Biochemist: The target is a response regulator receiver protein from Chitinophagaceae, possibly just one domain of it: MENTKIRILALGYNPPIMAVVLRLINSHDNWNGEMASSLEEALFKLSNHSYDVVLLCAGVSSPDETILKQNISAVGPKTRLIRHFGGGSGLLESEIRRGLQQ

The starting antibody Fv, numbered sequentially along each chain, is: VH: EVQLVESGGDLVKPGGSLKLSCAASGFTFSSSTMSWVRQTPDKRLEWVATIFSYTGSTYYPDTVKGRFTISRDNAKNTLYLQMSSLKSEDTAMYYCTRHELRSGENRTAFDYWGQGTSVTVSS VL: NIMMTQSPSSLAVSAGEKVTMNCKSSQSYLPNNRILNFLAWYQQKPGQSPKLLIYWASTRESGVPDRFTGSGSGTDFTLTISSVQTEDLAVYYCHQYLGASSRTFGGGTKLEIK

The predicted pose of the binder on its target:
């Protein structure tokens, strides 16, 4: 039985915060986190790779989320969109686990 | 004032290699996403490569993928394009371009262009 | 993936006239979605590199005269010059940059002043 890592694309507009988020994600053996620091980069990555989760972090607005939803439904309908709340590290693990259970 | 100065364009034979440079000044280079765009002799513009700020992720159209490599040296404020296996259709003026000045801006238009460096690939 | 078609390929007008040029993309995103408006217009005067005129389909870059107006959504976009000046002699390019790994330019519209 192969143990396939969950691929997580973390989108956020504050690089120091995103470095922490990425480190926390990648501290889990069964998760593989990648970062996008702009909406353009996220759209490029979504066009070239498959992800299980897109995590919306610091600075990602409601219009940006709408763009992502439309692009995800067009190219990868099983990808989950999960918003990370809080200004720093918070309940990141529980947010991701809860989103994956839905 | 923003400046982008390209260099390294030359006349090369098919199958050859060439490395272009772009010296940047007047802005925070390390936080900017940078691209190369070329203009062919028939005046068409073609996107060639993008390197994203912070992540360093790189993307290319199929026409150059595997032959061209975009890179950056943030300590030197310099963008590079390594070209190999050059073909006659790679003949163009190569422009260094900037987009997204700061993280979080959704502006992806090329808001600054250098003056270009000319590459000619012919026998 | 996205092909951009500009029309006309060239035109010549007298100074003071109104000019409209068109840009059409081959992919239909949601027509009323503001994000489908990630379209730019560039001006390239003879012997110069391109300069950004319009981004987000309708937002003028700093320093661009009011006579330049971008409009449209979805797959159909226009650039209008309300009263052409002699310095507007250029080739005009559109460029759409949303949702794809490839970024494509239109073939250009050459504007000449009689």
């Amino acid at each position: 039985m192969e143990n396939t890592k969950i691929r997580i694309l973390a989108l956020g507009y504050n690089p120091p915060i995103m470095a922490v988020v990425l480190r926390l994600i990648n501290s889990h053996d069964n998760w593989n986190g990648e970062m996008a620091s702009s909406l353009e980069e996220a759209l490029f990555k979504l066009s070239n790779h498959s992800y299980d989760v897109v995590l919306l972090c610091a600075g990602v607005s409601s219009p940006d989320e709408t763009i992502l939803k439309q692009n995800i439904s067009a190219v990868g309908p099983k990808t989950r969109l999960i918003r990370h709340f809080g200004g720093g590290s918070g309940l990141l693990e529980s947010e991701i686990r809860r989103g994956l259970q839905q | 004032e923003v400046q982008l100065v390209e260099s390294g364009g030359d006349l090369v034979k098919p199958g050859g290699s060439l490395k272009l440079s772009c010296a940047a000044s007047g802005f925070t280079f390390s936080s900017s996403t940078m691209s190369w765009v070329r203009q062919t002799p028939d005046k068409r513009l073609e996107w060639v490569a993008t390197i994203f700020s912070y992540t360093g992720s790189t993307y290319y159209p199929d026409t150059v993928k595997g032959r061209f490599t975009i890179s950056r040296d943030n300590a030197k404020n310099t963008l590079y394009l390594q070209m190999s296996s050059l073909k006659s259709e790679d003949t163009a003026m190569y422009y260094c371009t900037r987009h997204e000045l700061r993280s979080g801006e959704n502006r992806t238009a090329f808001d600054y262009w250098g003056q270009g460096t000319s590459v000619t690939v012919s026998s | 993936n996205i092909m951009m078609t500009q029309s006309p390929s060239s035109l010549a007008v007298s100074a003071g006239e109104k000019v409209t040029m068109n840009c059409k993309s081959s992919q239909s995103y949601l027509p009323n979605n503001r994000i489908l408006n990630f379209l730019a217009w560039y001006q390239q005067k003879p012997g110069q590199s391109p300069k950004l005129l319009i981004y987000w389909a309708s937002t003028r870059e700093s320093g661009v005269p009011d006579r330049f107006t971008g409009s449209g959504s979805g797959t159909d976009f226009t650039l209008t010059i309300s009263s052409v000046q002699t310095e507007d002699l250029a080739v005009y390019y559109c460029h759409q940059y949303l949702g794809a790994s490839s970024r494509t330019f239109g073939g250009g519209t050459k504007l000449e002043i009689k």

Structural biologist: All the structures and changes in binding here come from computation, not measurement.

Biochemist: What does VH S57E do?

Structural biologist: Computed binding goes down sharply. VH S57, in CDR-H2, hydrogen bonds to target E41 and K45, and the mutant has no reliable bound arrangement. Glutamate could pair with the lysine in principle, but it is probably too long and brings a negative charge beside E41.

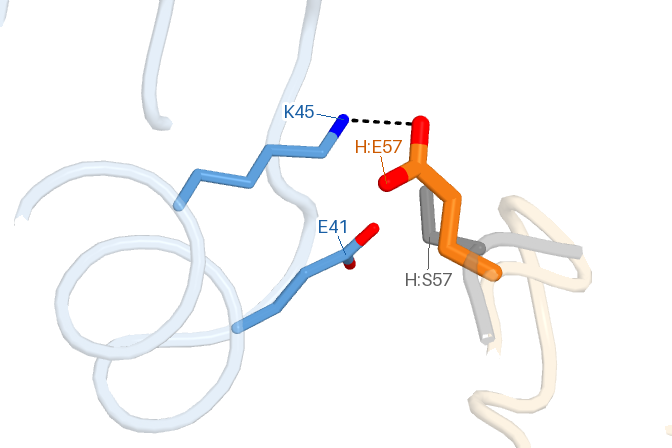
VH S57E beside target E41 and K45, with the old side chain gray, the new one orange and target residues blue. The close-ups each come from a single predicted structure, whose polar contacts are dashed; the discussion ignores those that don't recur across predictions.

Biochemist: And VH F52Y, in the same loop?

Structural biologist: It is predicted to bind far worse. VH F52 rests against E40, E41 and F44 on a target helix, whereas tyrosine leaves the placement of the antibody uncertain. Its added hydroxyl may lack room or a hydrogen-bond partner.

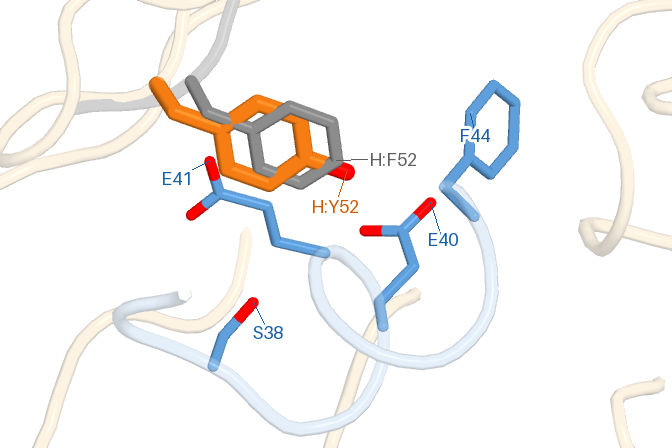
VH F52Y with target S38, E40, E41 and F44.

Biochemist: What about VH Y59F?

Structural biologist: Predicted affinity increases, and this mutant becomes the reference. The CDR-H2 tyrosine lies against target F44 and N48; phenylalanine keeps those contacts and adds K45. Losing the hydroxyl plausibly lets the ring settle along the lysine's hydrocarbon stretch.

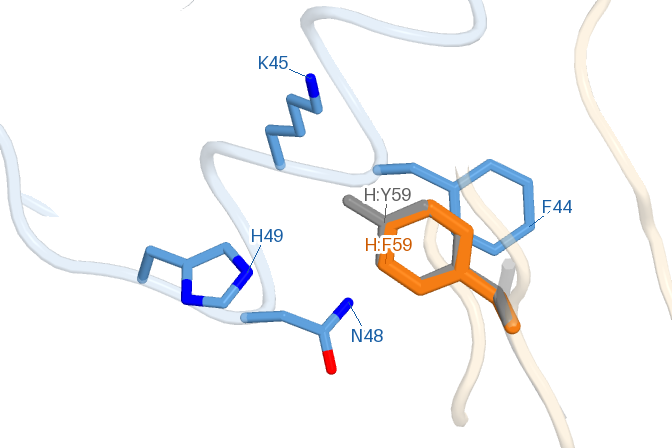
VH Y59F with target F44, K45, N48 and H49.

Biochemist: How does VH F59I compare with that reference?

Structural biologist: It brings a large drop in computed binding. Isoleucine touches target F44 but misses K45 and N48. The antibody shifts, and F44 loses framework residue VH W47 along with VL A100 and VL R103 in CDR-L3. Hydrophobicity alone seems insufficient here.

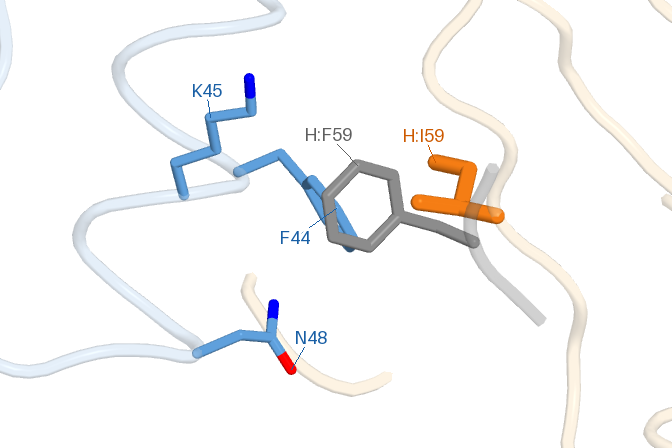
VH F59I with target F44, K45 and N48.

Biochemist: What happens with VH S103E, in CDR-H3?

Structural biologist: Predicted affinity is about the same, so the reference stays. Neither side chain makes a lasting contact with the target, which may explain why the charge is tolerated. VL F38 loses touch with target I67 at no evident cost.

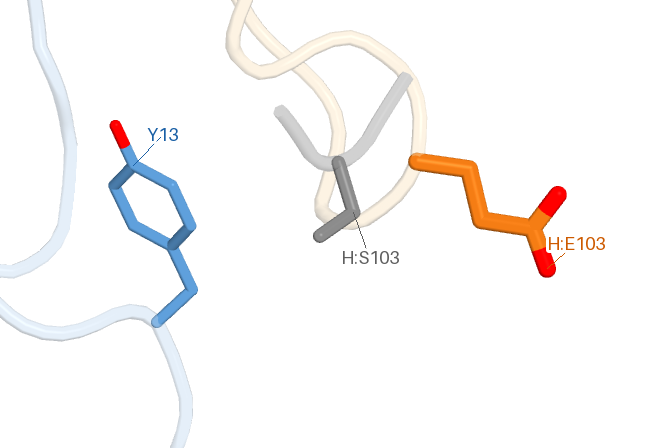
VH S103E with target Y13.

Biochemist: Back in CDR-H2, what about VH T55Y?

Structural biologist: The mutant is predicted to bind worse. Threonine contacts target M35 and E41, hydrogen bonding to the latter. Tyrosine lies along M35, A36 and S37 instead, and VL A100 comes away from target F44. The extra surface apparently cannot replace a short side chain's well-placed hydroxyl.

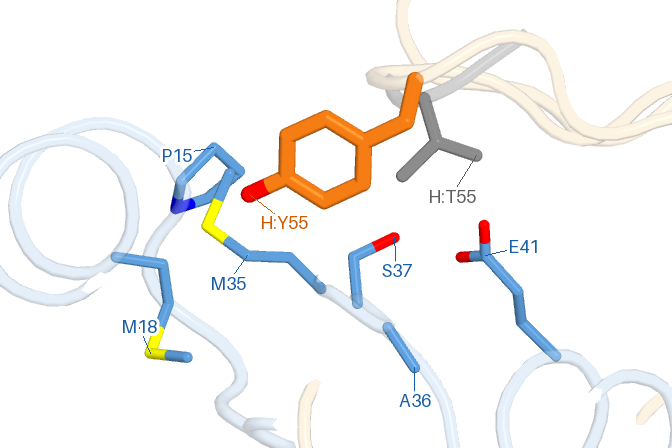
VH T55Y with target P15, M18, M35, A36, S37 and E41.

Biochemist: And VH F59S?

Structural biologist: Computed binding goes down, though less than with isoleucine. Serine keeps target F44 but gives up K45 and N48. Again the antibody shifts, separating VH W47, VL A100 and VL R103 from F44, while VH T108 now meets target E40. The missing ring probably helps seat its neighbours.

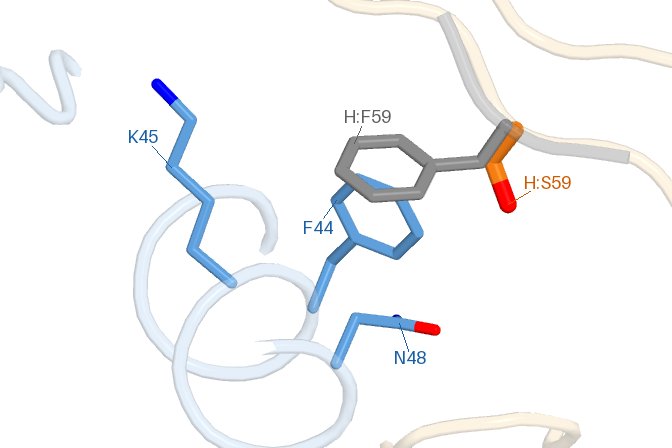
VH F59S with target F44, K45 and N48.

Biochemist: What comes of VH T50I?

Structural biologist: This one is predicted to bind better, and joins VH Y59F in the reference. The CDR-H2 threonine has no persistent target contact, but isoleucine reaches target F44, plausibly filling out the hydrophobic enclosure around that ring. In CDR-H3, VH N106 also gains a hydrogen bond to target D64.

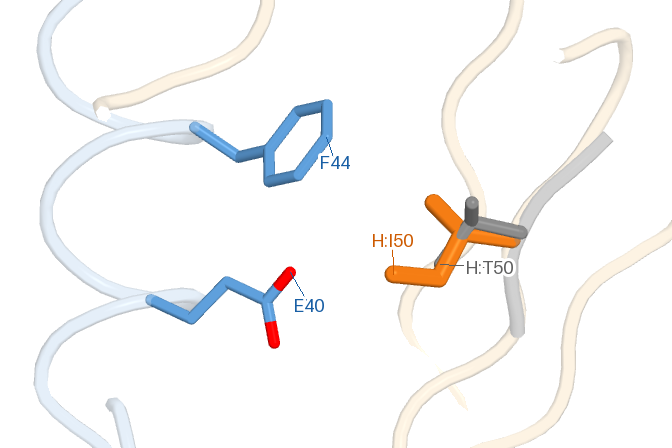
VH T50I with target E40 and F44.

Biochemist: How does VH Y54N fare?

Structural biologist: Predicted affinity decreases. This CDR-H2 tyrosine sits against target P15. Asparagine touches both P15 and S37, but the bond between VH N106 and target D64 disappears. Aromatic faces stack well on proline, so a small amide may be a poorer partner despite staying in contact.

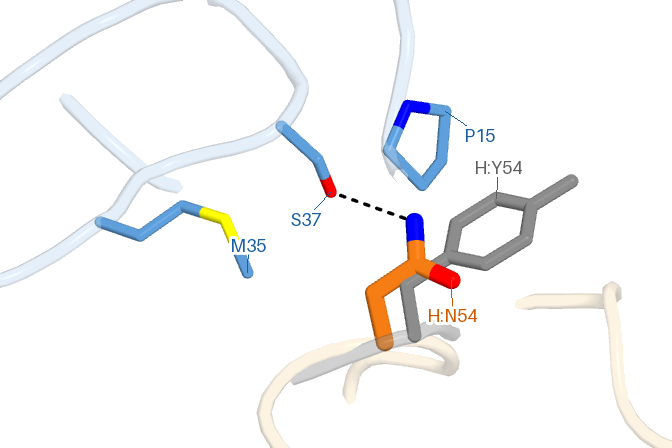
VH Y54N with target P15, M35 and S37.

Biochemist: And its neighbour, with VH S53P?

Structural biologist: Computed binding goes up, and the reference takes on the proline. Serine only grazes target S37, and proline only grazes S37 and E41, so contacts hardly explain the gain. Proline restricts the backbone and might hold CDR-H2 in a suitable shape.

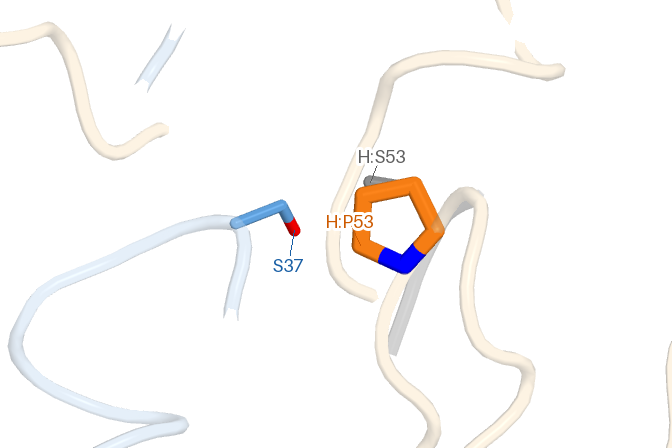
VH S53P with target S37.

Biochemist: What does VH F59V do to this reference?

Structural biologist: It is predicted to bind much worse. Valine retains target F44 but not K45 or N48, and VH W47 loses F44. Valine and isoleucine both branch close to the backbone, which may be why they cost more than serine, although their contacts don't settle that.

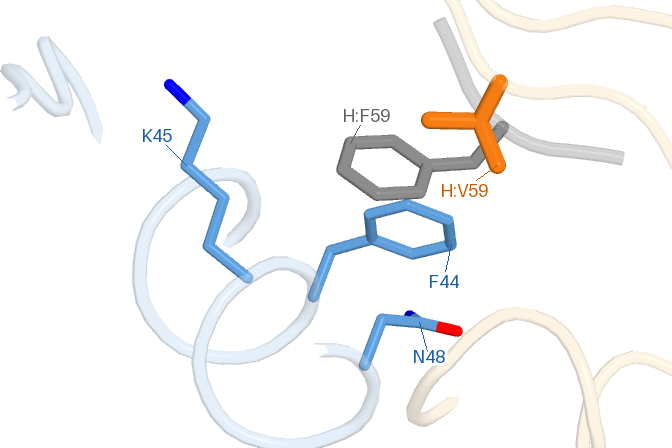
VH F59V with target F44, K45 and N48.

Biochemist: What about VH F59W?

Structural biologist: Predicted affinity goes down. Tryptophan touches target F44, K45 and N48 just as phenylalanine does, so no missing contact accounts for it. Taken with tyrosine, it suggests that extra bulk or polarity on the ring fits less well.

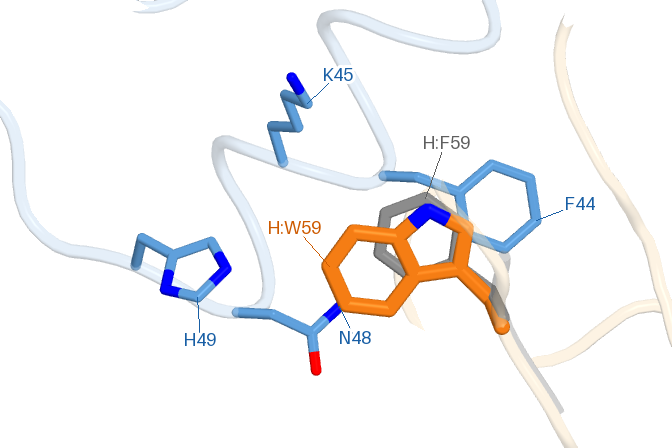
VH F59W with target F44, K45, N48 and H49.

Biochemist: In CDR-H3, what is the effect of VH L101S?

Structural biologist: Computed binding is essentially unchanged, and the reference keeps leucine. It leans on S38 in a target loop, which serine merely brushes. A hydrophobic side chain probably earns little against such a small polar residue.

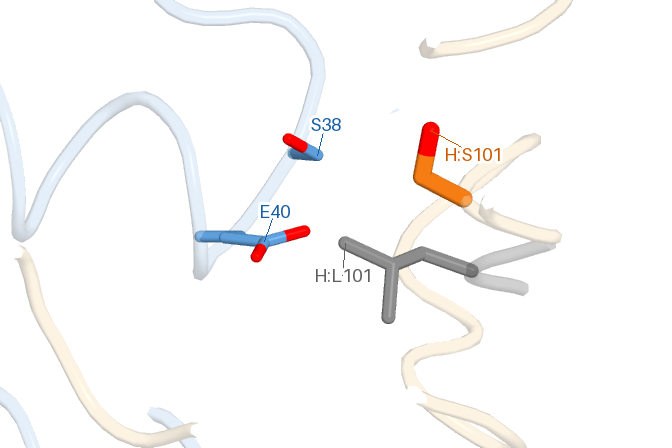
VH L101S with target S38 and E40.

Biochemist: And VL F38Y, in CDR-L1?

Structural biologist: It is predicted to bind about as well, and is not carried forward. Either ring contacts target I67, so the hydroxyl seems tolerated. VH Y54 loses target S37 and VL L36 loses I67, without a noticeable penalty.

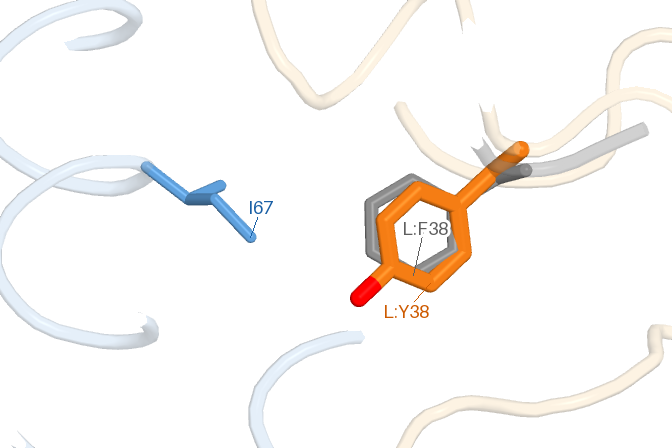
VL F38Y with target I67.

Biochemist: How about VL L36W, in that same loop?

Structural biologist: Predicted affinity holds steady, so leucine stays. Both residues lie against P63 and I67 on another target helix, which appears to accept bulk without rewarding it. VH Y54 again loses target S37, and VH N106 loses its bond to target D64, so that bond alone is unlikely to decide the outcomes.

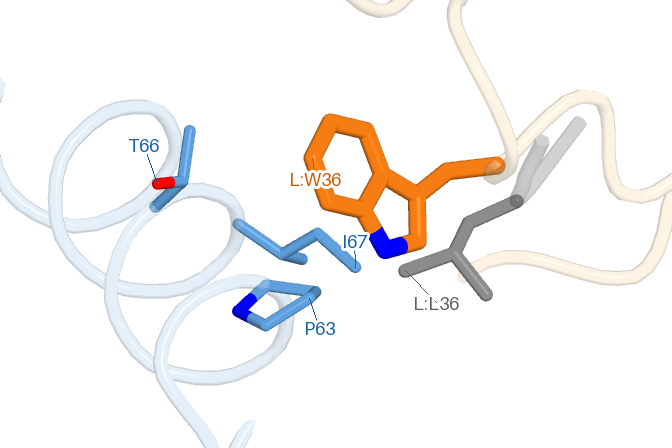
VL L36W with target P63, T66 and I67.

Biochemist: Which design comes out best overall?

Structural biologist: The one carrying VH T50I + S53P + Y59F. It is predicted to bind far better than the starting antibody, with a confidently modelled interface. Its sequence is: VH: EVQLVESGGDLVKPGGSLKLSCAASGFTFSSSTMSWVRQTPDKRLEWVAIIFPYTGSTFYPDTVKGRFTISRDNAKNTLYLQMSSLKSEDTAMYYCTRHELRSGENRTAFDYWGQGTSVTVSS VL: NIMMTQSPSSLAVSAGEKVTMNCKSSQSYLPNNRILNFLAWYQQKPGQSPKLLIYWASTRESGVPDRFTGSGSGTDFTLTISSVQTEDLAVYYCHQYLGASSRTFGGGTKLEIK

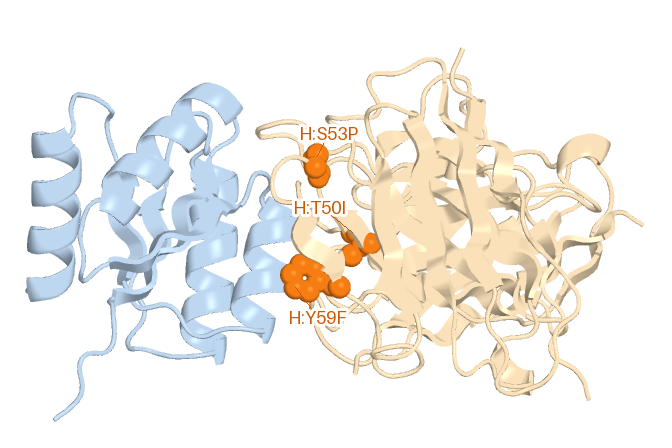
The whole final complex, with the target pale blue, the antibody pale orange and side chains that differ from the start as orange spheres.

Biochemist: So what does this target want from a binder?

Structural biologist: The predictions favor a close-fitting, largely hydrophobic enclosure for target F44, formed by VH W47, I50, F52 and F59 together with VL A100 and R103. Phenylalanine is preferred at VH 52 and 59, and isoleucine over threonine at VH 50.

Around that core, they favor short hydroxyl side chains: VH T55 for target E41, and VH S57 for E41 and K45. Target E40 takes a hydrogen bond from VH H99 and a salt bridge from VL R103, though neither residue is varied here. Tyrosine at VH 54 suits target P15, and proline is favored at VH 53. The substitutions at VH 101 and 103 and VL 36 and 38 make little difference.

The changes to avoid, by these predictions, are glutamate at VH 57, tyrosine at VH 52 or 55, asparagine at VH 54, and any of the tested alternatives to phenylalanine at VH 59, especially valine and isoleucine.